The target is poly-beta-1,6-N-acetyl-D-glucosamine synthase.

Target sequence: METKDSYFISVIIPAYNEEKTVAEIIAKVAAVDLNKEIIVVNDGSTDSTLSVLEGIKDKYGLKIINLPENRGKGFAIRKGIQKSRGDIILTQDADLETDPSEYHKILEPILSGRTKIVFGSRFLGKINKMNKFNYIGNRLLTALANILYGIKITDEATVYKVFMRSVLDGIELKANRFELCPELVAKFAKRRYKIIEVPISFQGRSKNEGKKVRLRDGFAAIWTLLKYRFTE

Starting nanobody, numbered sequentially along the chain: QLQLVESGGGLVQAGGSLRLSCTASGRTSRMGWFRQGPGKEREFVALILIRSGYTYYADSVKGRFTISRDNAKNTLYLQMNSLKSEDTAVYYCAAVGPGSSRGVEYDYWGKGTRVTVSS

Here is the predicted structure of the unmutated complex.
Amino acid sequence: METKDSYFISVIIPAYNEEKTVAEIIAKVAAVDLNKEIIVVNDGSTDSTLSVLEGIKDKYGLKIINLPENRGKGFAIRKGIQKSRGDIILTQDADLETDPSEYHKILEPILSGRTKIVFGSRFLGKINKMNKFNYIGNRLLTALANILYGIKITDEATVYKVFMRSVLDGIELKANRFELCPELVAKFAKRRYKIIEVPISFQGRSKNEGKKVRLRDGFAAIWTLLKYRFTE
Amino acid sequence: QLQLVESGGGLVQAGGSLRLSCTASGRTSRMGWFRQGPGKEREFVALILIRSGYTYYADSVKGRFTISRDNAKNTLYLQMNSLKSEDTAVYYCAAVGPGSSRGVEYDYWGKGTRVTVSS
């Protein structure tokens, strides 16, 4: 019997109203030659996202978790993690803004034993298009996280937060929406995990096609960083 | 118990080449090379995934070093070209055993082989 690679990756894909992109991103994820499972969490989509997913389920061996209503990206990711069995957790958005062909580069620091946590940094890589307020907002959130937790990262809100499942031992993730990103940063930093950043590419959507970060989500992220600095 | 035996180290002039070998006594899932220079911490050099053959390199050695494996001999190689004085170190072979389902930590280490690059 052939020697099995000793890692197994759970790719978690939260999807909400991504009927136009979800099949293509899943095909790109499936094409990456890594030992992995693909878990898609349909977060109460109101468009054809679920029917697209069901149509490709057998082709890519997908595990589909269907939520009857939108519960938020953070909730969807937490649910995907709960149902996953991989030693490494990798989050992938259901749009085409990031590129799964970069997975090998992102995984290298974990596979080489240098760290248990890798963030893909858009600001160390190439950004083709990004909403100016999202850019500034992320830079400010990243600066706040660095100051509060004594760390040196460049992209707090990155899609590509990749980590060993064991990092979550003793951690209860609670965020339901965008604040999962700052929650992960806070809880990793408080436990003194080494975070290595890897440059990634980013292809932003047009204003009319892209998702919008609401002001409420920005305040929730700030509050999450402040809350966990002084509590638990 | 998996045993790893390195060989091929030595003294070489800057710009020169060496090939390191590491023979494993049993099955492995991932093998790699690490090095420890004088007064420095051990650092990653290169690794290879046994099943897929995919290779990874530290930035400091990309384009100069090549990792490969001979499955018939159960032997890992590191071809080191265009050597620099900064490459002077003890080079260690490391492996993840087949029973290590969590996959990230290298459980088995060789005793090392010294490489000295003179200017």

All structures and binding effects described here are computed predictions, not measurements.

## Step 1: Y56R and V104T

Binder Y56 hydrogen-bonds to target H104 and rests against H104, E108 and L111, while binder V104 contacts target I110 and M164. Together, Y56R and V104T are predicted to impair binding severely, so the starting design stays. The variant cannot be placed reliably on the target. Losing the well-packed tyrosine is a plausible cause, although neither mutation is tested alone.

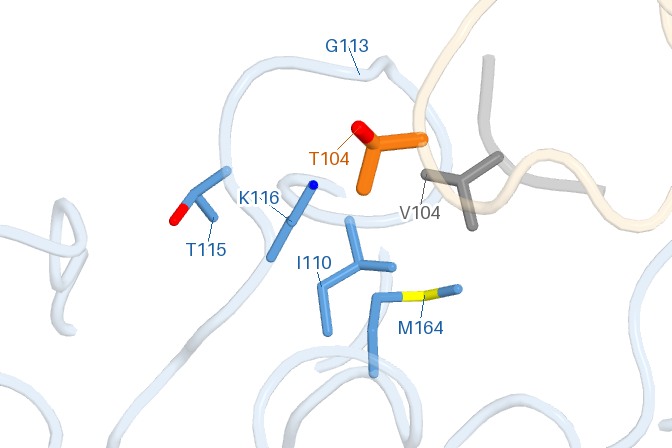
V104T overlaid on the earlier pose near target I110 and M164, with the old side chain gray, the new one orange and target residues blue. Throughout, dashed lines are the polar contacts of just the one model drawn; the description keeps to bonds found in a majority of the models.

## Step 2: I50L and T55P

I50L changes a residue lying against target T3, and T55P one without a stable target contact. The pair is predicted to improve binding and is carried forward. L50 only grazes target D5, and P55 makes no lasting contact, so the contacts leave the gain unexplained.

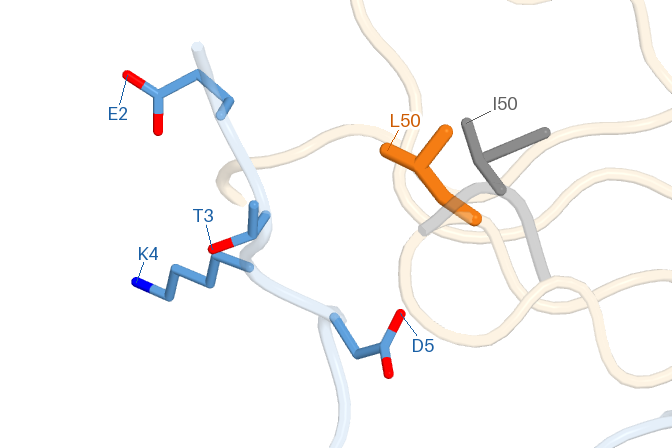
I50L beside target E2, T3, K4 and D5.

## Step 3: L50V and Y54R

L50V shortens the residue grazing target D5, and Y54R replaces a ring resting on target H104. The variant is a poorer predicted binder than the best design so far and is dropped. V50 still grazes D5, R54 contacts and hydrogen-bonds to H104, and binder R51 gains contact with target K4. The histidine may prefer an aromatic neighbor, though L50V could also contribute.

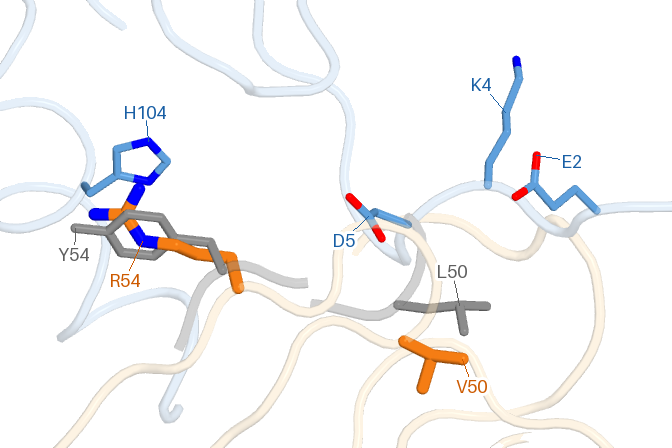
Y54R and L50V with target K4, D5 and H104.

## Step 4: S29T and R51S

Binder S29 contacts target D5 and S6, hydrogen-bonding to the latter. Binder R51 lies against target T3 and bonds through its backbone to D5. S29T with R51S leaves predicted binding essentially unchanged and is not kept. T29 loses the S6 bond while S51 adds a hydrogen bond to D5, changes that may offset each other.

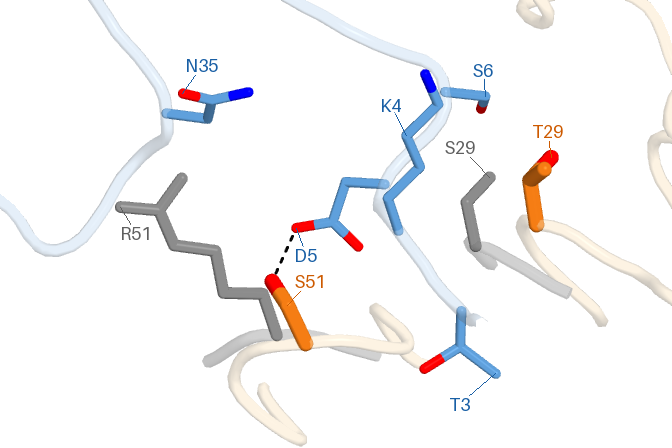
R51S and S29T with target T3, D5 and S6.

## Step 5: V104A and Y106F

Here binder V104 touches target M164 and bonds through its backbone to Y7. Binder Y106 rests on target S112 and hydrogen-bonds to the L111 backbone. V104A with Y106F comes out about level in the prediction, and neither is retained. A104 contacts target I110, and F106 stays against S112 without the hydrogen bond, suggesting that the tyrosine hydroxyl is dispensable.

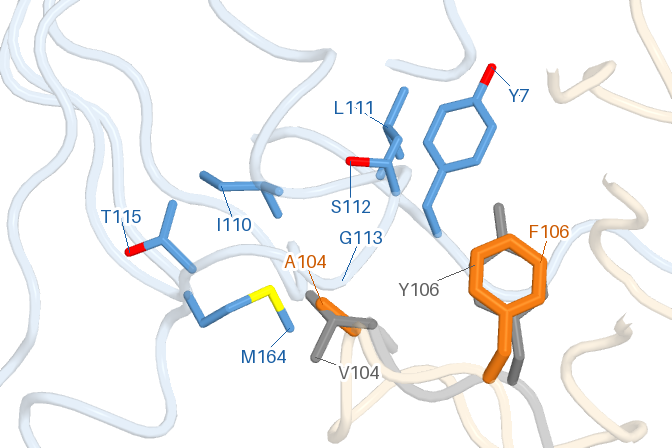
V104A and Y106F with target I110, L111, S112 and M164.

## Step 6: L50S and S101R

L50S and S101R alter residues that brush target D5 and D87, respectively. The pair is computed to be roughly neutral and is set aside. The S50 backbone hydrogen-bonds to D5 and R101 forms a salt bridge with D87, but binder V104 loses contact with target M164. The new polar interactions may barely repay that loss and the cost of displacing water.

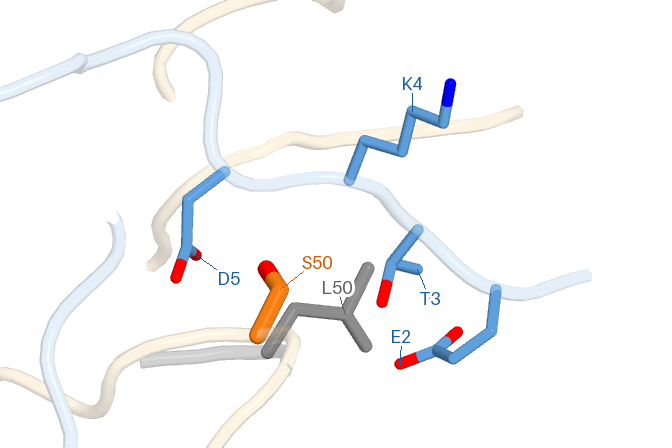
L50S beside target E2, T3, K4 and D5.

## Step 7: L50W and V104G

L50W enlarges the residue skimming target D5, while V104G removes the side chain of the residue engaging target Y7 and M164. Predicted binding hardly changes, and the step 2 design remains. W50 finds no consistent partner, and G104 only brushes Y7. Neither original side chain appears essential.

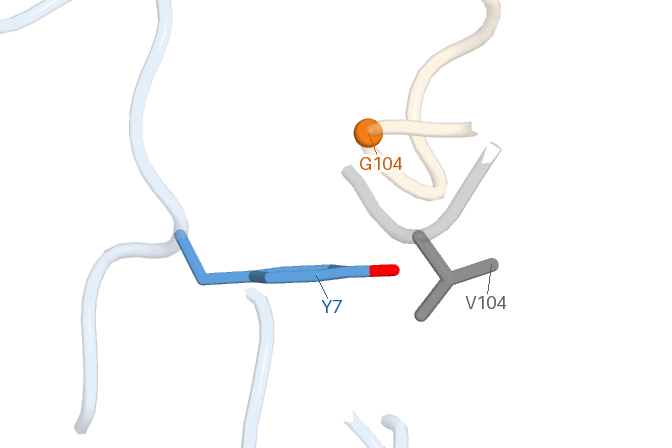
V104G near target Y7, with the earlier binder overlaid on the new pose.

## Step 8: S29G and Y106W

S29G removes the hydroxyl bonded to target S6, and Y106W enlarges the ring that meets target S112 and the L111 backbone. This variant comes out ahead in the prediction and becomes the best design so far. G29 makes only light contact with target D5, while W106 rests on S112 and hydrogen-bonds to its backbone. The broader indole may suit this helix end, or glycine may relax the binder loop.

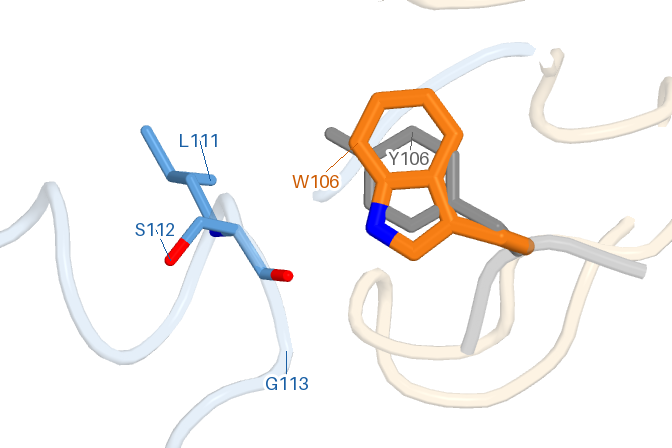
Y106W with target L111, S112 and G113.

## Step 9: Y54L and V104Y

Y54L removes a ring contacting target H104, and V104Y replaces a valine now nestled against target I110 and M164. The mutations are predicted to weaken binding greatly and are discarded. No dependable binding geometry emerges. Tyrosine may crowd a site that accepts smaller residues, and the loss of Y54 echoes step 3.

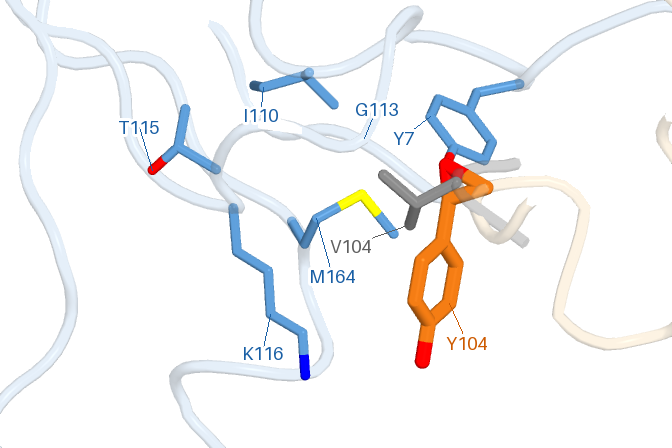
V104Y with target Y7, I110 and M164.

## Step 10: L49F and P98W

Binder L49 sits against target Y7, whereas binder P98 has no regular partner. L49F with P98W is computed to be strongly unfavorable and is not adopted. The modelled placement is too uncertain to assign contacts. Phenylalanine may be too bulky beside Y7, or replacing proline may reshape its loop.

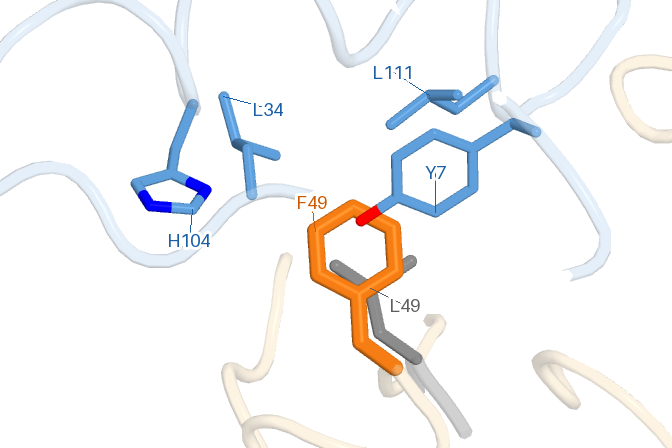
L49F with target Y7, L34, H104 and L111.

## Step 11: L47M and L49W

L47M alters the leucine against target L111 and S112, and L49W the one against target Y7. The result is a much poorer predicted binder, leaving the step 8 design in place. Again the complex is poorly defined. Together with step 10, this suggests little room for a ring at binder position 49, although each variant carries another mutation.

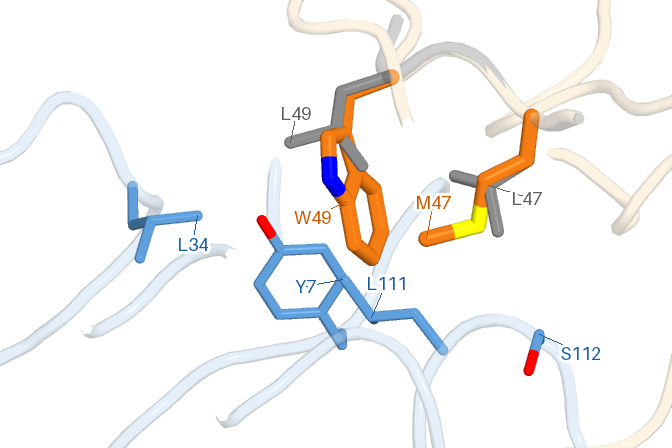
L49W and L47M overlaid on the earlier pose near target Y7, L111 and S112.

## Step 12: R51G and G103K

Binder R51 now forms a salt bridge with target E2, and binder G103 skims target Y7 and M164. R51G with G103K comes out behind in the prediction and is dropped. G51 only brushes target T3, K4 and D5, and K103 finds no stable partner. The loss may reflect giving up a charge pair while adding an unpaired lysine.

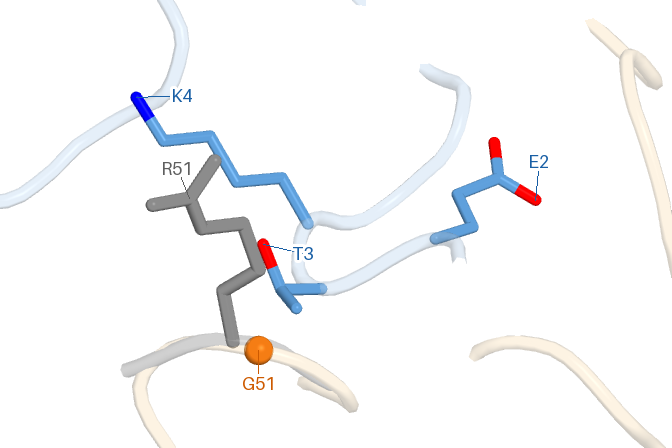
R51G beside target E2, T3 and K4.

## Step 13: V104G and D107E

V104G removes the side chain contacting target I110 and M164, and D107E lengthens an acidic residue with no persistent target contact. These mutations are predicted to strengthen binding, and both are kept. G104 makes a backbone-to-backbone hydrogen bond with target S6, while E107 remains unengaged. Binder R30 also settles against target D5 and bonds to the D5 and S6 backbones. Glycine may permit a closer approach, but V104G brings no net gain in step 7, so any benefit seems to depend on the accompanying residues.

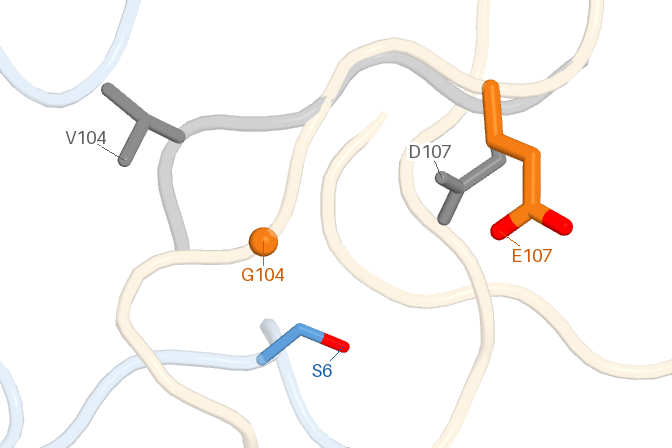
V104G and D107E with target S6, the earlier binder overlaid on the new pose.

## Step 14: S52M and S101P

Binder S52 grazes target D33, and binder S101 lightly touches target S6, Y7, F8 and D87. S52M with S101P is predicted to impair binding sharply and is rejected. M52 lies against target D33, L34 and N35, binder R51 bonds to N35, and P101 brushes S6 and D87. However, binder R30 loses its hold on target D5 and S6, which may outweigh the added contacts.

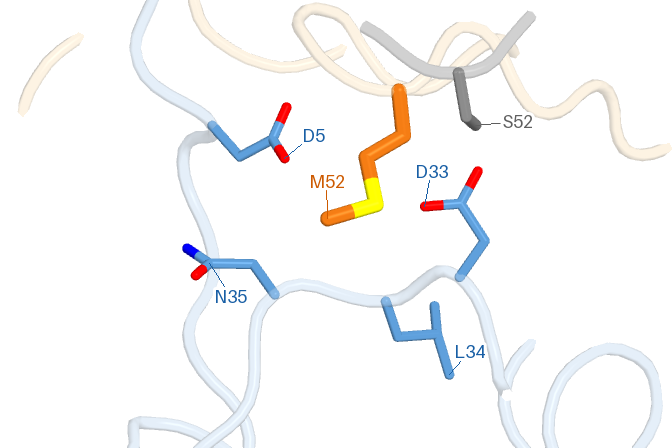
S52M with target D5, D33, L34 and N35.

## The resulting design

The best design overall comes from step 13 and carries S29G, I50L, T55P, V104G, Y106W and D107E. It is a far better predicted binder than the start, with a confidently modelled interface.

Final sequence: QLQLVESGGGLVQAGGSLRLSCTASGRTGRMGWFRQGPGKEREFVALILLRSGYPYYADSVKGRFTISRDNAKNTLYLQMNSLKSEDTAVYYCAAVGPGSSRGGEWEYWGKGTRVTVSS

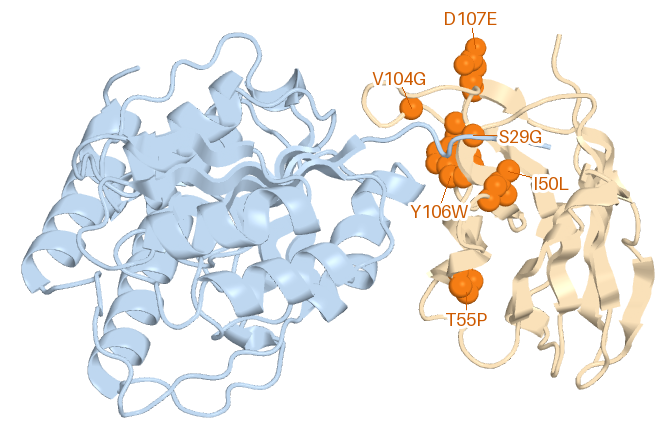
The final complex, with the target pale blue, the binder pale orange and the mutated side chains as orange spheres.

## What the predictions favor

Along the target helix from H104 to S112, the predictions favor aromatic and nonpolar side chains. Binder Y54 and Y56 meet target H104, while binder F44, L47, Y56 and W106 together cover target E108, L111 and S112.

At the target's loops, they favor hydrogen bonds involving the backbone. Binder L50, G97 and G104 use their main chains to engage target D5 or S6, as binder R102 and G103 do with target D87. The long arginine at binder position 30 links the two regions by bonding to the backbones of target D5, S6 and L111.

Because the mutations come in pairs, single-position preferences remain inferences. Binder position 104 appears to suit a small residue, 106 an aromatic ring, and 50 a range of sizes. The predictions argue against replacing the binder's tyrosines at 54 and 56, placing rings at 49 or 104, and gaining peripheral contacts at the expense of R30's hydrogen bonds.